# Fitting a nanobody to the helices of a HEPN domain

A phenylalanine sits on one helix of a HEPN domain-containing protein from Pseudomonadota, offering an aromatic surface in a site rich in charged residues. This protein is the target, and the binder is a nanobody. Every structure and binding outcome described here is computed rather than measured.

Target sequence: MLDPRELLDLATELATSSGSAGQNPARRCRAVSTAYYALFHALLRRAADEFVGRRHQGEASYTLLYRGFAHARMKQVCEELDKPSLRPVYRDKLKRAAVSPAVRYLATSFVELQEARHRADYDPEAATSDADAARACLLADFGMKSLDQADTAEIRDILALMLMDQRR

Starting nanobody: QVQLQESGGGLVQPGGSLRLSCAASGSIFRRSTLGWYRQPPGKQREWVATILGPDFMSYADSVKGRFAISRDNAKNTVYLQMNDLKPEDTAVYYCNAYRWNRESWGQGTQVTVSS

Computed backbone of the complex, before any changes:
Amino acid sequence: MLDPRELLDLATELATSSGSAGQNPARRCRAVSTAYYALFHALLRRAADEFVGRRHQGEASYTLLYRGFAHARMKQVCEELDKPSLRPVYRDKLKRAAVSPAVRYLATSFVELQEARHRADYDPEAATSDADAARACLLADFGMKSLDQADTAEIRDILALMLMDQRR
Amino acid sequence: QVQLQESGGGLVQPGGSLRLSCAASGSIFRRSTLGWYRQPPGKQREWVATILGPDFMSYADSVKGRFAISRDNAKNTVYLQMNDLKPEDTAVYYCNAYRWNRESWGQGTQVTVSS
Repeated sequence: MLDPRELLDLATELATSSGSAGQNPARRCRAVSTAYYALFHALLRRAADEFVGRRHQGEASYTLLYRGFAHARMKQVCEELDKPSLRPVYRDKLKRAAVSPAVRYLATSFVELQEARHRADYDPEAATSDADAARACLLADFGMKSLDQADTAEIRDILALMLMDQRR
Repeated sequence: QVQLQESGGGLVQPGGSLRLSCAASGSIFRRSTLGWYRQPPGKQREWVATILGPDFMSYADSVKGRFAISRDNAKNTVYLQMNDLKPEDTAVYYCNAYRWNRESWGQGTQVTVSS
């Protein structure tokens, strides 16, 4: 099981200039994608801990739930949470008129990272700068801290919403 | 789509202080990740500080404890308070706003630390 903090440490190392390493475009792109995956796995780990239980790591149910998250659905939820106000369907599902600042910062970090990762991995015209790589690492750190600070009941509801297939 | 304008640069002696301001136009300022970067003479632009929210700020090691970033959403302004300035802090300072795959830079303001 990947450790989100270790992934973020690796992303930071990839992003930090030290002679030729910092001048390598591939390292900058990899730093962005690794930073995204640090936050992505932090969310998955938190969900599996909340819904299955940390003491059940290594059981099939923990792994199945952990692998039940889809990038696109997580982004869709986070895009909604990042808006000034929630659409009525989300207010009804969450039983909340708005989300806390911690959840909003988490959502902001996730969306920004996924967009940056998509460009770094797939856009042939995109050039990932040192600033882009450094920003990705900071956003991942902010997102992981936001996740830790969020109210447990609120984050549990958000994580459950991310597991729901929109077609259902 | 965000326009940024820095101000507050100038000449200062070592140990002195300056406060940089960056005024933003546009409605997405509150939702943007805001930062300060600098370009020392003859060097590449480097990150200085980033702020997402009141408890979500980070700094380059070289400026920790001396610089403080803040934002005022009502005034659409981000600040960089620079204390205990050193000759190494001499650079053009740039404000940056980042939101949903879009990045805006200011024109820069010169900070010169010299005796």

Numbering runs sequentially along each chain and follows no antibody scheme. Initially, the binder's CDR2 loop covers target Tyr105, Leu138 and Phe142, while CDR3 lies among target Asp82, Glu112, Arg119 and Arg135. Each variant is built on and compared with the working design, the best sequence so far.

## T33K + T50I

Binder Thr33 in CDR1 grazes target Leu139, and Thr50 in CDR2 rests on target Leu138. With lysine and isoleucine in their places, the variant is predicted to bind worse. The model cannot place it reliably, so no contacts explain the result, and both threonines stay.

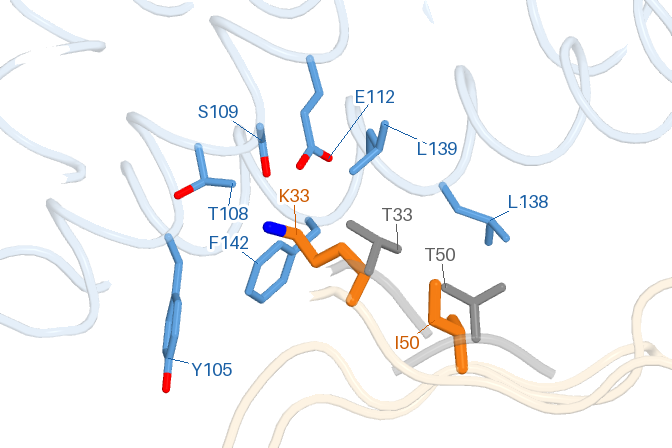
T33K + T50I near target Glu112, Leu138 and Leu139, with old side chains gray, new ones orange and target residues blue. These views use one predicted model apiece and draw its polar contacts as dashes; the description keeps to bonds found in a majority of the models.

## P54D

Aspartate replaces binder Pro54, a CDR2 residue that only brushes target Tyr105. Binding becomes less likely, by the model. Aspartate makes equally little contact, and binder Arg31 loses its hydrogen bond to the backbone of target Lys83. Proline, which is retained, may help by restraining the loop.

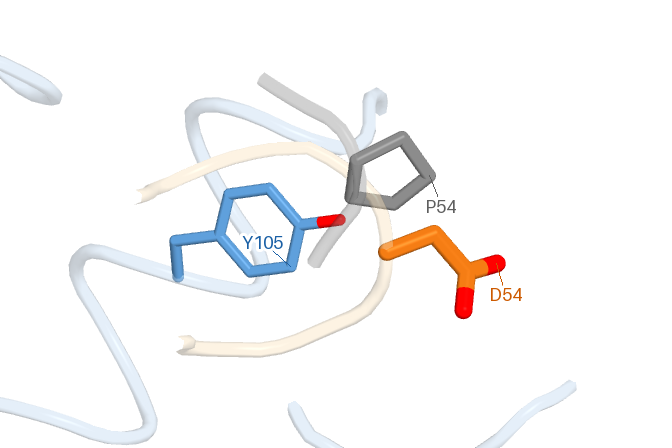
P54D beside target Tyr105, with the old binder laid onto the new pose.

## R30S + S58A

Binder Arg30 in CDR1 has no lasting target contact, whereas Ser58 in CDR2 lies against target Phe142. This variant is predicted to bind better and becomes the working design. Ser30 remains free, Ala58 still meets Phe142, and binder Arg31 gains a hydrogen bond to the backbone of target Asp82. A methyl group may suit the aromatic ring, but neither substitution is tested alone.

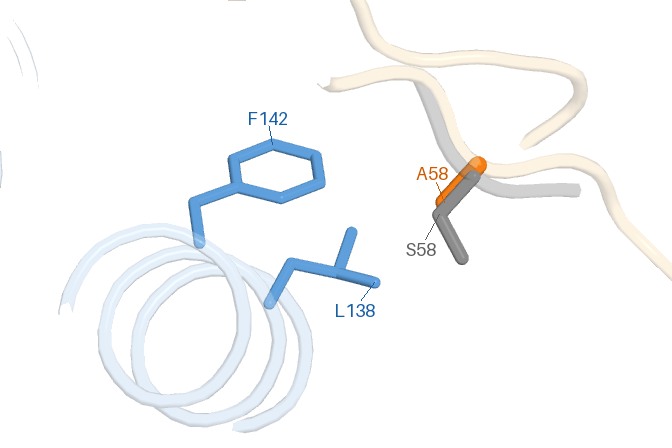
S58A beside target Leu138 and Phe142.

## W100R

In CDR3, binder Trp100 touches target Val111, hydrogen-bonds to Asp82 and makes a backbone hydrogen bond with Glu112. With arginine here, the nanobody is predicted to bind far better, and the substitution is carried forward. Arg100 keeps the Val111 and Glu112 contacts and forms salt bridges with target Glu79 and Glu115. A long, positive side chain probably complements this acidic patch as a neutral ring cannot.

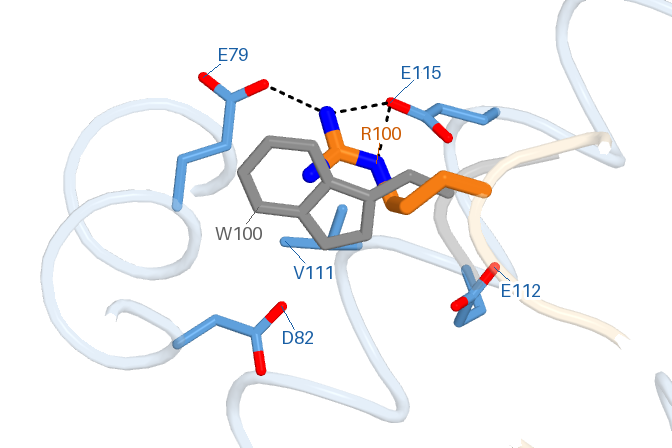
W100R among target Glu79, Asp82, Val111, Glu112 and Glu115.

## R100F

Phenylalanine now replaces binder Arg100, the partner of target Glu79 and Glu115. By the model, this variant is far less likely to bind, so arginine stays. The ring lies against target Val111, Glu112 and Glu115, and the backbone hydrogen bond survives, but the salt bridges vanish. Packing apparently cannot make up for charge here.

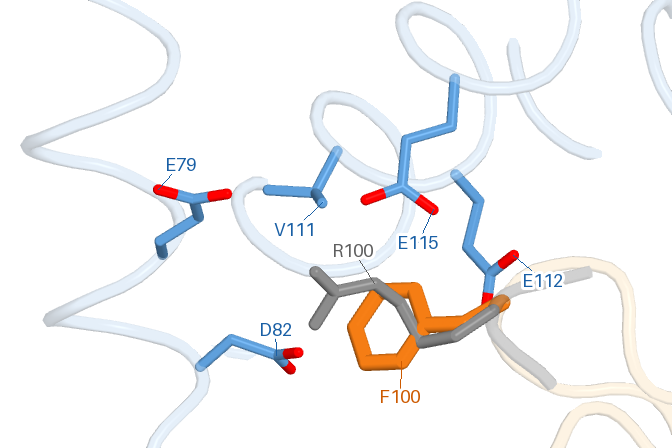
R100F among target Glu79, Val111, Glu112 and Glu115.

## F56R + N101L

Binder Phe56 in CDR2 contacts target Tyr105, Phe142, Lys145, Ser146 and Gln149, while binder Asn101 in CDR3 hydrogen-bonds to target Arg119. Predicted binding improves, and both substitutions join the working design. Arg56 stays against the aromatic rings and adds hydrogen bonds to Ser146 and Gln149. Leu101 lies along target Glu115 and Arg119. Either the polar bonds or the leucine packing could account for the gain.

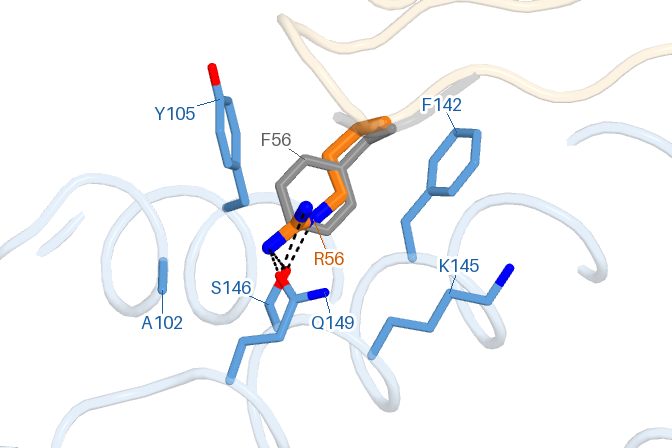
F56R beside target Tyr105, Phe142, Ser146 and Gln149.

## L101Q

Binder Leu101, resting on target Glu115 and Arg119, becomes glutamine. The model predicts worse binding, and leucine is kept. Gln101 touches Glu115 but no longer Arg119. This suggests that a nonpolar side chain fits well against the carbon stems of these charged residues.

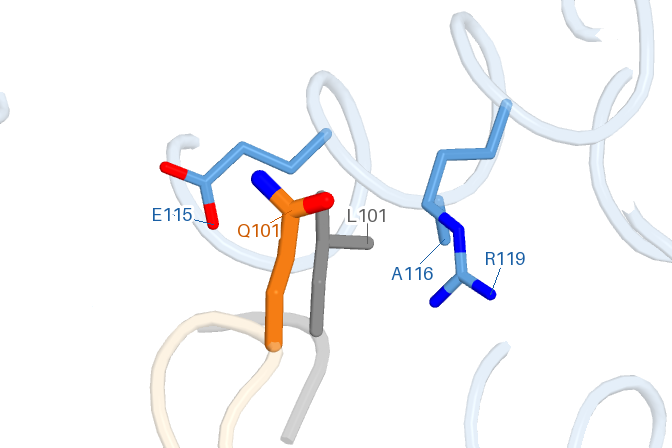
L101Q near target Glu115, Ala116 and Arg119.

## R56Y

Tyrosine replaces binder Arg56, which covers target Tyr105 and Phe142 and hydrogen-bonds to Ser146 and Gln149. Predicted binding is about the same, and the working design keeps arginine. Tyr56 preserves the aromatic contacts and the Ser146 bond, so a large side chain with a hydrogen-bonding tip may matter more than charge.

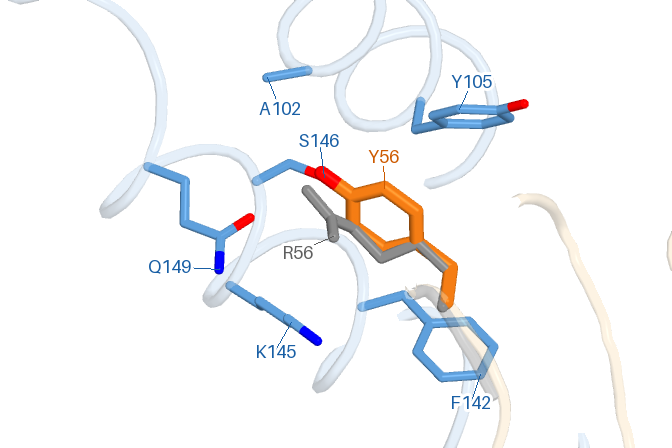
R56Y beside target Tyr105, Phe142, Lys145 and Ser146.

## P54D + Y98E

Binder Pro54 just reaches target Tyr105, and Tyr98 in CDR3 sits against target Glu112 and Arg135. The doubly acidic variant is predicted to bind far worse and is dropped. Asp54 makes a backbone hydrogen bond with Tyr105. Glu98 pairs with Arg135 but approaches target Asp132, while binder Glu103 loses its own bridge to Arg135. Crowded negative charges may compound the cost seen earlier for P54D alone.

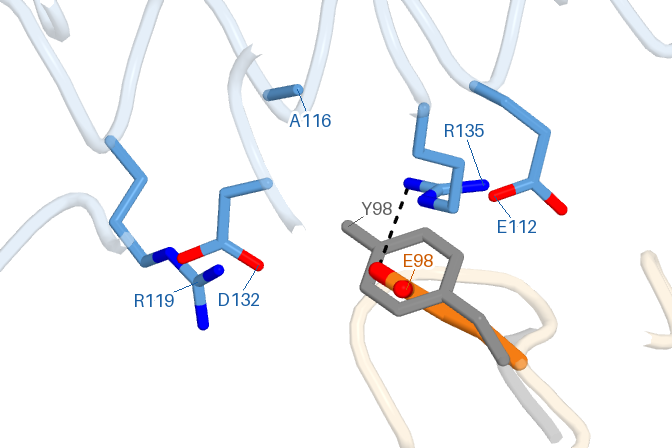
Y98E near target Glu112, Asp132 and Arg135.

## R99K + R100K

Binder Arg99 forms salt bridges with target Asp82 and Glu112, as Arg100 does with target Glu79 and Glu115. Changing both to lysine makes binding less likely, by the model, so the arginines remain. The bridges persist, but Lys100 lacks the packing against Glu115. Arginine's broad, flat tip may offer more than charge at one or both positions.

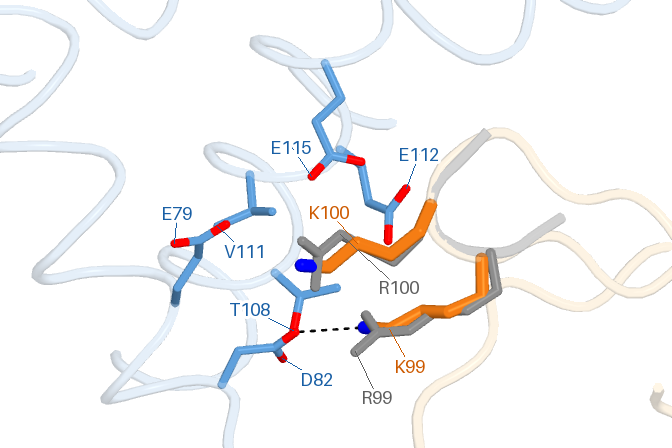
R99K + R100K among target Glu79, Asp82, Glu112 and Glu115.

## T33D

Binder Thr33, which now leans on target Arg135, becomes aspartate. Far worse binding is predicted, and threonine stays. Asp33 touches Arg135 without forming a salt bridge and lies close to target Glu112. Repulsion from that glutamate is a likely cause.

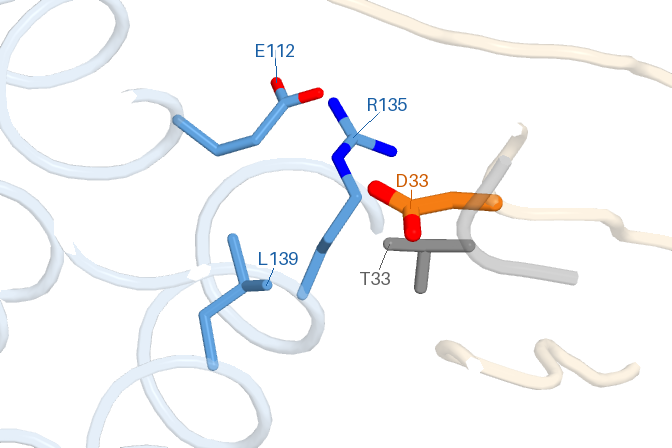
T33D near target Glu112, Arg135 and Leu139.

## M57L + Y98W

Binder Met57 in CDR2 skims target Phe142, while binder Tyr98 contacts target Glu112 and Arg135. The model finds this variant about as likely to bind, and it is not adopted. Leu57 remains peripheral, and Trp98 rests on Arg135 while hydrogen-bonding to Glu112. Position 98 seems to tolerate another aromatic ring.

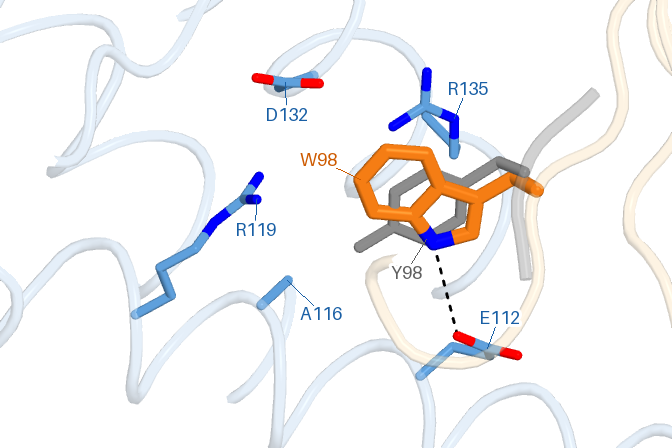
Y98W near target Glu112, Arg119 and Arg135.

## N96V

At the base of CDR3, binder Asn96 has only marginal contact with target Arg135. The valine variant is predicted to bind far worse and is discarded. Val96 has no stable target contact, the nanobody shifts, and binder Arg56 loses its hydrogen bond to target Ser146. Asparagine may support the loop's shape, although its direct contacts do not explain so large an effect.

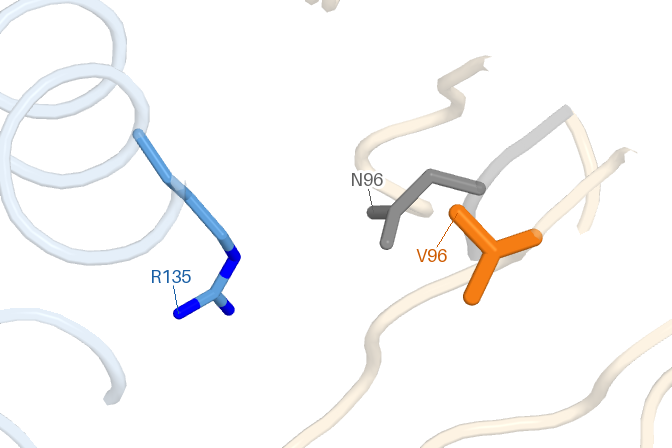
N96V near target Arg135.

## R99H + E103Y

Binder Arg99 pairs with target Asp82 and Glu112, and Glu103, also in CDR3, pairs with target Arg135 close to Asp132. Together the substitutions worsen predicted binding, and neither is kept. Tyr103 hydrogen-bonds to Asp132 and Arg135, but His99 scarcely reaches Glu112 and the binder moves. The lost salt bridges plausibly outweigh any relief of repulsion near Asp132.

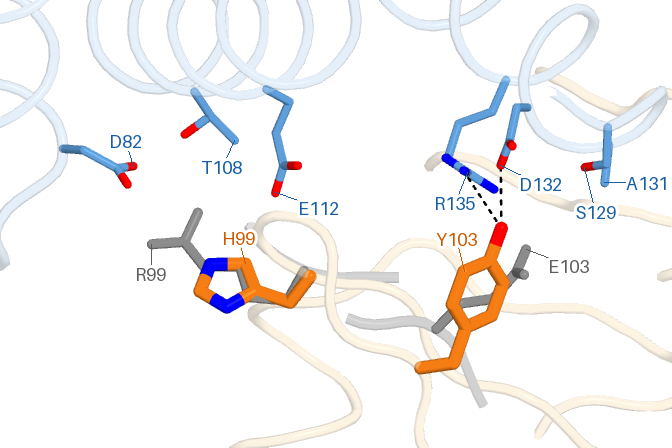
R99H + E103Y among target Asp82, Glu112, Asp132 and Arg135.

## A58S + R100I

Binder Ala58, against target Phe142, reverts to serine, and binder Arg100, bridging target Glu79 and Glu115, becomes isoleucine. Binding is far less likely, by the model, and the working design stands. Ser58 touches target Leu138 and Phe142, while Ile100 meets Glu112 and Glu115 without salt bridges. Lost charge pairing would agree with R100F, though serine may also contribute.

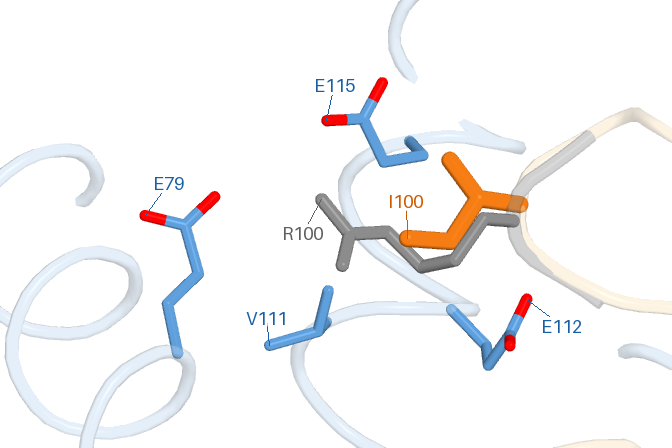
R100I among target Glu79, Val111, Glu112 and Glu115.

## R30S + F56R + S58A + W100R + N101L

The best design overall carries these substitutions. It is predicted to bind far better than the starting nanobody, with a confidently modelled interface.

Final sequence: QVQLQESGGGLVQPGGSLRLSCAASGSIFSRSTLGWYRQPPGKQREWVATILGPDRMAYADSVKGRFAISRDNAKNTVYLQMNDLKPEDTAVYYCNAYRRLRESWGQGTQVTVSS

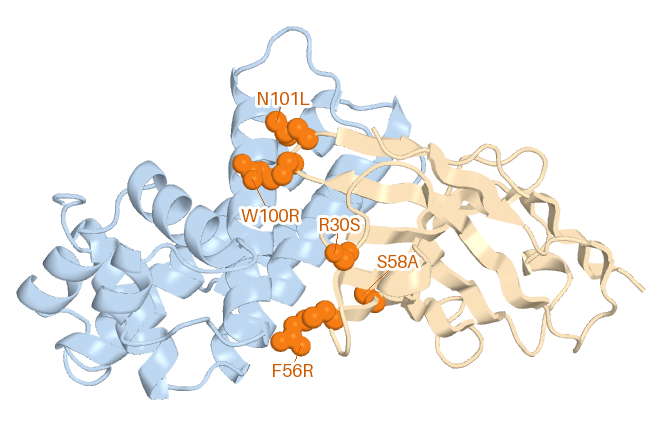
The final complex, with the target pale blue, the binder pale orange and side chains that differ from the start as orange spheres.

Against this target, the predictions most clearly favor arginine at binder position 100, facing target Glu79 and Glu115, alongside binder Arg99, facing target Asp82 and Glu112. Nearby they favor leucine at 101 and accept tyrosine or tryptophan at 98, against target Arg135.

On the target's Tyr105, Leu138 and Phe142 surface, binder Trp47, Thr50, Leu52 and Ala58 supply the modelled packing. Position 56 suits a large side chain that also hydrogen-bonds to target Ser146, such as arginine or tyrosine.

The predictions argue against hydrophobic residues at binder position 100, aspartate at 33 or 54, and probably glutamate at 98. They also favor keeping Pro54 and Asn96, even though these residues hardly touch the target.